# Substitutions in a minibinder against a Sphingomonas DUF600 family protein

Target, a DUF600 family protein from Sphingomonas (possibly a single domain of it): MMDFTEAQAQVVRTVAASADVGPWRRLLANVEILEHADDFQVDYICLAVVAGGDDLETRQFQLSDDAQKAVTAFYRQRRDDADETIGGFELAIDPDGRFRFDIDHGEPKRINGVWDEAREGRLDNYLEHYKAELAAHR

Starting minibinder, 85 residues: QFLFSKDFTLDSIDEVIEEMENMGKEERIEFLKEVVKALYRAPIDEFEKRIILNNLVRAISQYFNFSFSELFKVVKEAIEEVENQ

Backbone model:
């Protein structure tokens, strides 16, 4: 049985390895997880912030099979060992290895057909959010 | 034509993308509506419809100039049309 630290690290490593986008400034994985009958479904929207021409841009990337397995292992461990249900999480990774999980313990939204302009708009406008984050940090 | 004439699977998404490559943006929106209606009329279980739908939206966003907000709005409208019949 994998402990929480190892499960999180494996998610971070496999998500970062999935990003075949060249040099990047930030990876974002917005992940939802649904357990249904005999299966786990991992729904994701993953963005990389990269240098493009004169400015930054975002590029989508796909999660590998290894990344999706790491996500389900993380989910299962939290359910089995901490009696917690996870609807999803947002993971931000920086090139220096720093990362941040923002875990949602409610029901998954997007995979259940609950689409919210604020949530989807955040993904659509992620570059603006990233730039604002940089400006606040100095 | 879209009723029960085609098995929807995850493999169908590639076919949808290929069809859309030859369209303009408004034509793609109308085609997406028809694809979603066909998916929701198909004799497959609700969980699988949701999986196919979310993968379809992600693929379209990756390949074409659509925001996620635009795509989900179109999808919601298409589903409502089927449900109101």
């Amino acid at each position: 049985m994998m402990d929480f630290t190892e499960a999180q690290a494996q998610v971070v490593r496999t998500v970062a390895a999935s990003a075949d986008v060249g040099p990047w400034r930030r990876l974002l994985a917005n992940v939802e997880i649904l357990e249904h009958a005999d299966d786990f479904q991992v729904d994701y929207i993953c963005l990389a912030v990269v240098a493009g021409g004169d400015d930054l841009e975002t590029r989508q990337f796909q999660l590998s099979d290894d990344a999706q397995k790491a996500v389900t292992a993380f989910y299962r461990q939290r359910r089995d060992d901490a009696d917690e249900t996870i609807g999803g999480f947002e993971l931000a990774i920086d090139p220096d290895g720093r990362f941040r999980f923002d875990i949602d313990h409610g029901e998954p939204k997007r995979i259940n057909g609950v689409w919210d302009e604020a949530r989807e708009g955040r993904l659509d406008n992620y570059l603006e959010h990233y730039k604002a984050e940089l400006a606040a940090h100095r | 034509q879209f009723l029960f004439s085609k098995d929807f699977t995850l493999d169908s998404i590639d076919e949808v993308i290929e069809e859309m490559e030859n369209m303009g943006k408004e034509e793609r929106i109308e085609f997406l509506k028809e694809v979603v209606k066909a998916l929701y009329r198909a004799p497959i279980d609700e969980f699988e419809k949701r999986i196919i739908l979310n993968n379809l939206v992600r693929a379209i966003s990756q390949y074409f100039n659509f925001s996620f907000s635009e795509l989900f709005k179109v999808v919601k409208e298409a589903i409502e049309e089927v449900e109101n019949q």

The site comprised target strands bearing L34, H36, Q41, D43, Y44, I45 and Q60, loop residues including Q62, R110 to G113 and W115, and the helical residues E120 and D124. The binder met this surface with helices 3 and 4 and the loop between them. All structures and binding outcomes were computational predictions, and none was measured. Each mutant was compared with its parent, the best design at that point.

## N54F

The N54F mutant was inferior by the score. In helix 3, binder N54 had packed against target D43 and R110 and hydrogen-bonded to the R110 backbone. Phenylalanine kept the packing and reached target I111, but lost the bond. Its rigid ring may have been too bulky for the space beside these charged residues.

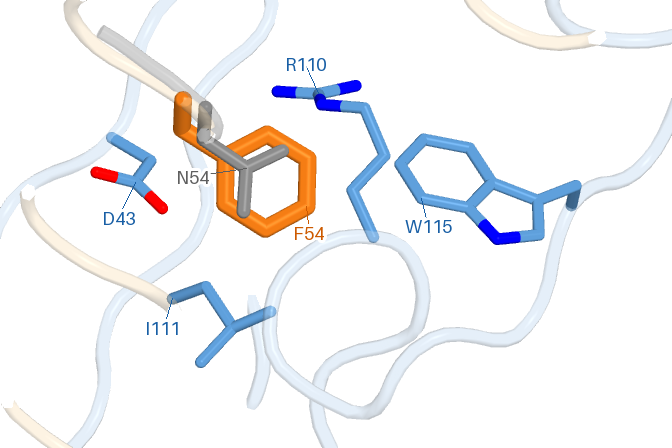
N54F beside target D43, R110, I111 and W115, with the old side chain in gray, the new one in orange and target residues in blue. In every panel, a dashed line is a polar contact in that particular model; the text counts only contacts that most of the models share.

## F68T

By the score, F68T was far inferior to the parent. Binder F68, in helix 4, had rested against target I45 and D124, with a hydrogen bond from its backbone to D124. The mutant could not be placed reliably on the target. A small, polar threonine probably could not replace the ring's hydrophobic contact with I45.

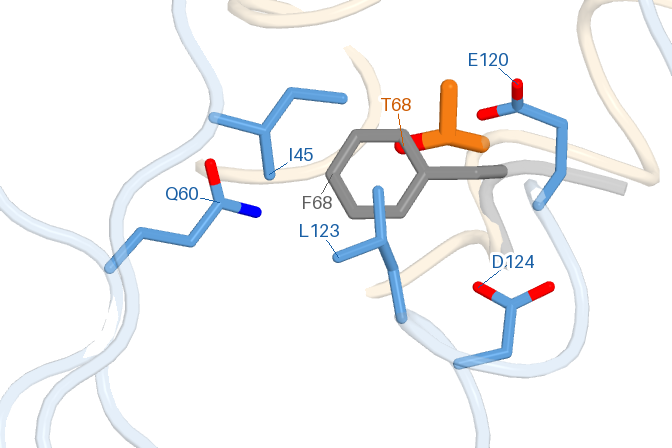
F68T laid onto the parent's pose, near target I45, Q60, E120, L123 and D124.

## F68W

F68W proved inferior by the score. The parent's contacts with target I45 and D124 again gave way to an uncertain binding arrangement. The smaller penalty than with threonine suggested that an aromatic ring suited the position, although the larger indole may have fitted poorly.

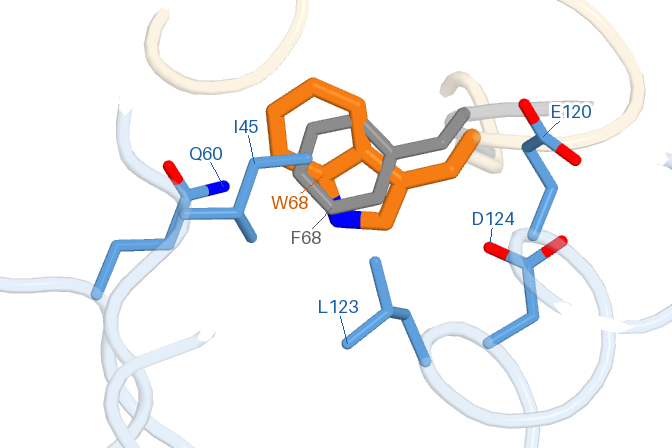
F68W among target I45, Q60, E120, L123 and D124.

## I79F

Substitution I79F gave a design inferior by the score. Both side chains packed from helix 4 against target W115. Elsewhere, binder F68 gained contact with target L123, while binder S67 lost contact with target D124. The larger residue may have shifted how the helix sat.

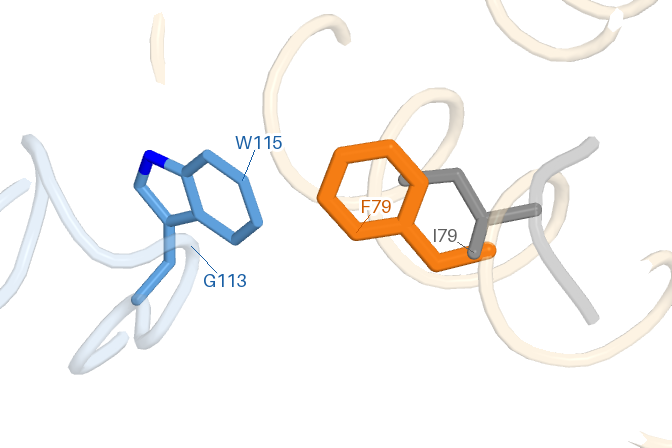
I79F beside target G113 and W115.

## L53W

The score placed L53W as far inferior. Binder L53 had lain against target W115 from helix 3, and no dependable complex was predicted for the mutant. Leucine plausibly filled a space that could not accommodate a second indole.

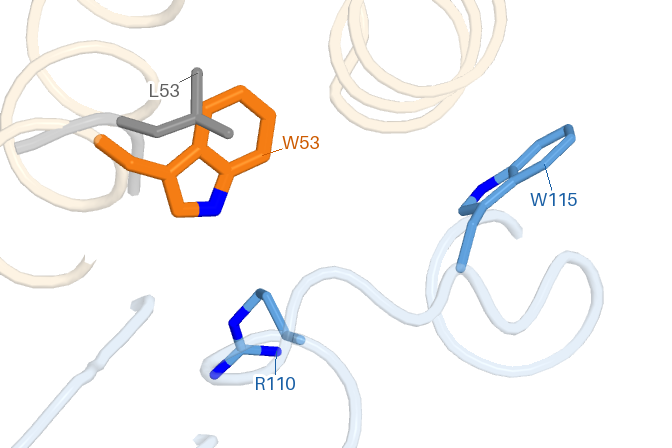
L53W beside target R110 and W115.

## Q62M

Q62M was far superior by the score and became the parent. The binder's glutamine, in helix 3, had hydrogen-bonded to the target's own Q62, whereas methionine packed against both target Q60 and Q62. Binder N54 also gained a hydrogen bond to target W115, and binder F68 gained packing on target Q60. A flexible, nonpolar side chain can lie along the methylene groups of glutamines, which may have seated the binder better than the polar contact had.

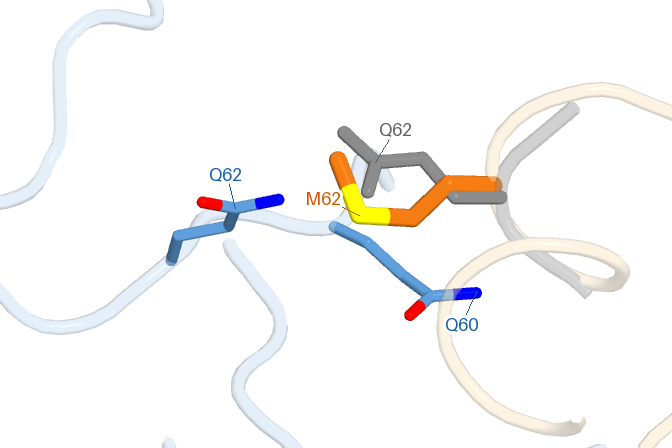
Binder substitution Q62M beside target Q60 and Q62.

## V75I on the Q62M parent

Adding V75I made the design inferior by the score. Isoleucine preserved valine's contact with target W115, but binder K76 and I79 lost theirs, and binder F68 parted from target Q60. A salt bridge appeared between binder R58 and target D43. The extra carbon may have held the rest of helix 4 away from the tryptophan.

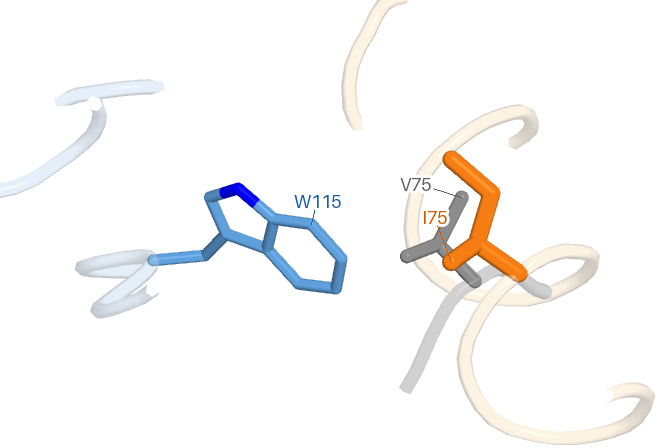
V75I beside target W115.

## R58F

The R58F mutant was far inferior by the score. Binder R58, in helix 3, had packed against target Y44 and hydrogen-bonded to its backbone. With phenylalanine, the binder's placement became uncertain. The ring cannot donate that bond, so an anchor to the target strand was probably lost.

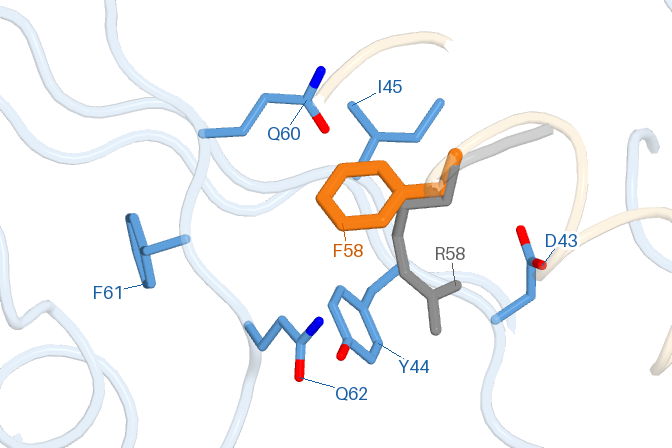
R58F laid onto the parent's pose, near target D43, Y44, I45 and Q60.

## S67K

Superior by the score, S67K was carried forward, making Q62M+S67K the parent. Like serine, lysine contacted target D124 from the loop between the helices, while binder F68 ceased to pack against that aspartate. A positive charge near the carboxylate may have supplied favorable electrostatics, although no salt bridge was predicted.

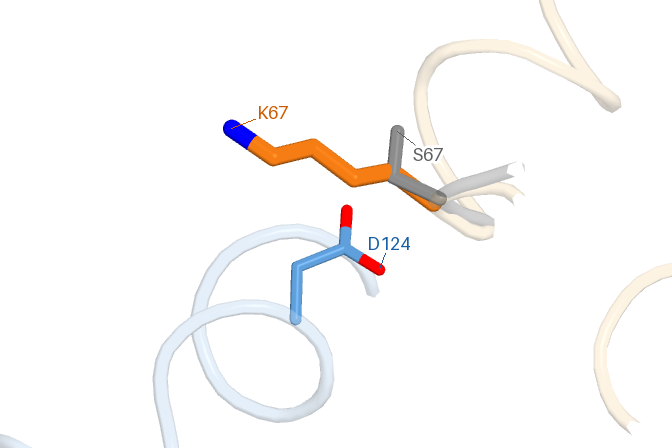
S67K beside target D124.

## I51R

I51R was comparable to the parent by the score and was not retained. Arginine packed from helix 3 against target Q41, as isoleucine had. Binder N54 gained contact with target D43, and binder F47 lost contact with target I111. The position apparently did not require a hydrophobic side chain.

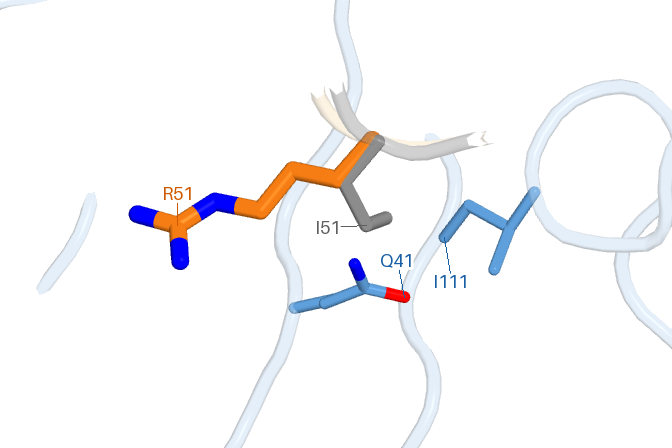
I51R beside target Q41 and I111.

## R58A

With R58A, the design was far inferior by the score. In this parent, arginine had packed against target Y44 and hydrogen-bonded to both its backbone and its side chain. Alanine only grazed target Q60. Binder R50 also lost its bond to the backbone of target I111, though binder F68 gained packing on target L123 and D124. Taken with R58F, this suggested that the position needed both reach and hydrogen-bond donors.

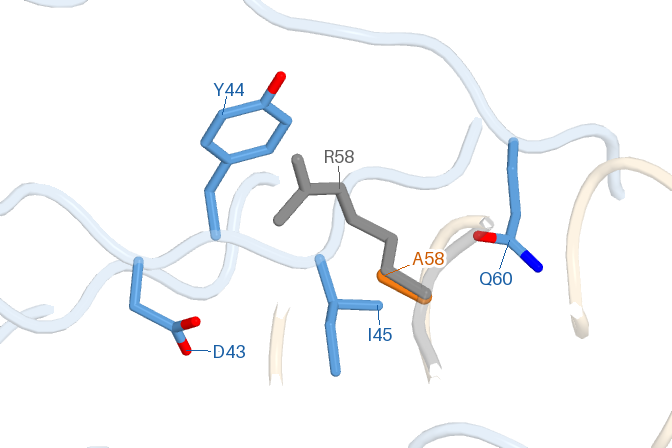
R58A near target D43, Y44, I45 and Q60.

## I51D

I51D left the score essentially unchanged, and the parent stood. Aspartate maintained the contact with target Q41, and the surrounding changes matched those of I51R. Since hydrophobic, positive and negative residues fared alike, this side chain's identity probably mattered little.

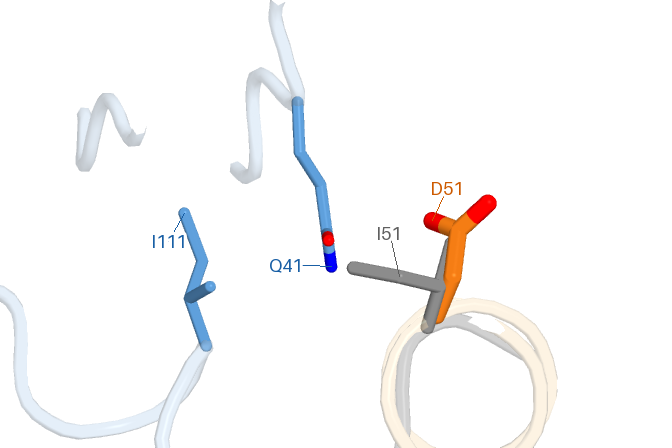
I51D beside target Q41 and I111.

## D45Y

D45Y was inferior by the score. Neither aspartate nor tyrosine at this binder loop position made persistent contact with the target. Target I111 gained packing from binder R50 and lost it from binder F47. These contacts did not explain the decline.

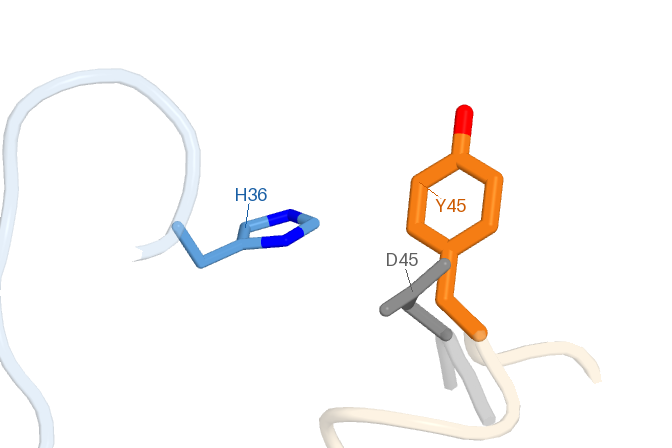
D45Y near target H36.

## V75I on the Q62M+S67K parent

In this background, V75I was again inferior by the score. Isoleucine still touched target W115, and binder K76 once more lost its contact there. Binder F47 also left target I111, while binder N54 gained target D43. The repeated loss at K76 supported the inference that added bulk disturbed the packing around the tryptophan.

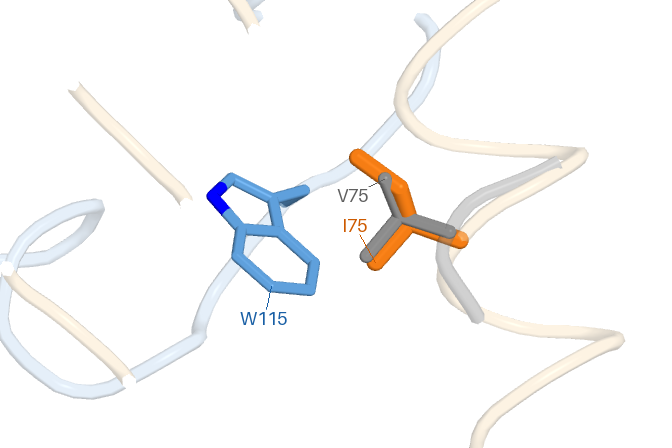
V75I and target W115.

## N54L

By the score, N54L was about level with the parent, and it was not adopted. Asparagine's hydrogen bonds to the target R110 backbone and W115 were lost, while leucine packed against target D43, R110 and I111. Binder F47 lost its own contact with I111. Packing may have compensated for the bonds. Phenylalanine had touched the same residues yet been inferior, pointing to size or shape, although the two mutants had different parents.

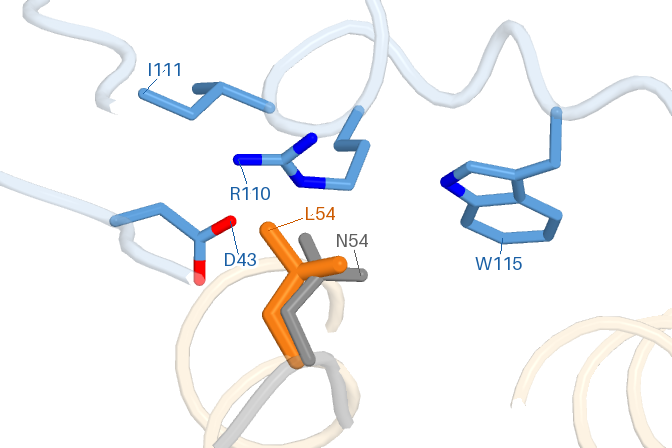
N54L among target D43, R110, I111 and W115.

## S69R

S69R scored on a par with the parent and was not kept. Serine, in helix 4, had hydrogen-bonded to target D124 through both backbone and side chain. Arginine retained the backbone bond and reached target E117, while binder F68 regained packing on D124. These additions may have offset the loss of the hydroxyl's bond.

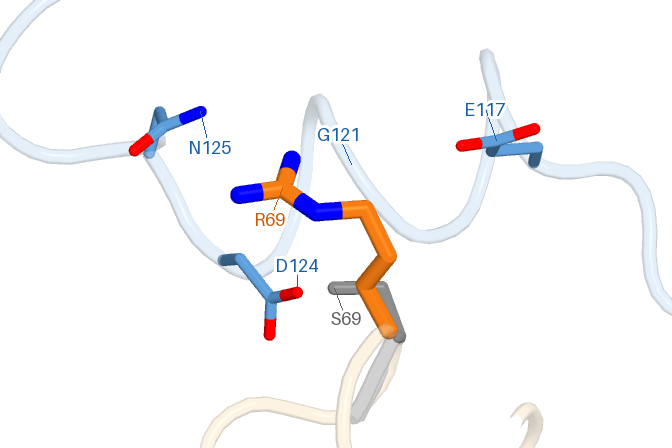
S69R near target E117, G121, D124 and N125.

## Q62M+S67K and the preferences of the site

The best design overall was Q62M+S67K, which was far superior to the starting binder by the score and had a confidently predicted interface.

Final sequence: QFLFSKDFTLDSIDEVIEEMENMGKEERIEFLKEVVKALYRAPIDEFEKRIILNNLVRAISMYFNFKFSELFKVVKEAIEEVENQ

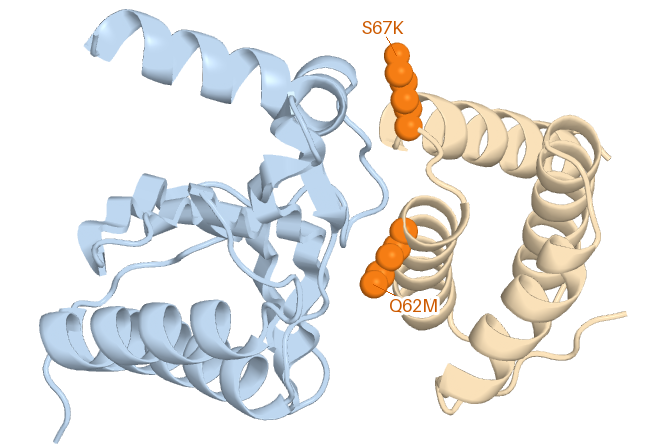
The whole final complex, with the target in pale blue, the binder in pale orange and the Q62M+S67K side chains as orange spheres.

The predictions favored an interface carried by binder L53, R58 and F68: a medium aliphatic residue against target W115, a long hydrogen-bond donor at target Y44, and a phenyl ring against target I45. They further favored a flexible, nonpolar methionine at binder position 62, across target Q60 and Q62, and lysine at binder position 67, beside target D124. Binder F47, R50, S61 and F72 also made contacts, but were never substituted, so their importance remained untested.

Binder position 51 accepted either charge, position 54 accepted leucine, and position 69 accepted arginine, all without predicted gain. The predictions argued against replacing binder R58 or F68, against phenylalanine at position 54 and, for unclear reasons, against tyrosine at position 45. They also consistently disfavored extra bulk around target W115, where every enlargement tried at binder L53, V75 or I79 weakened the predicted binding.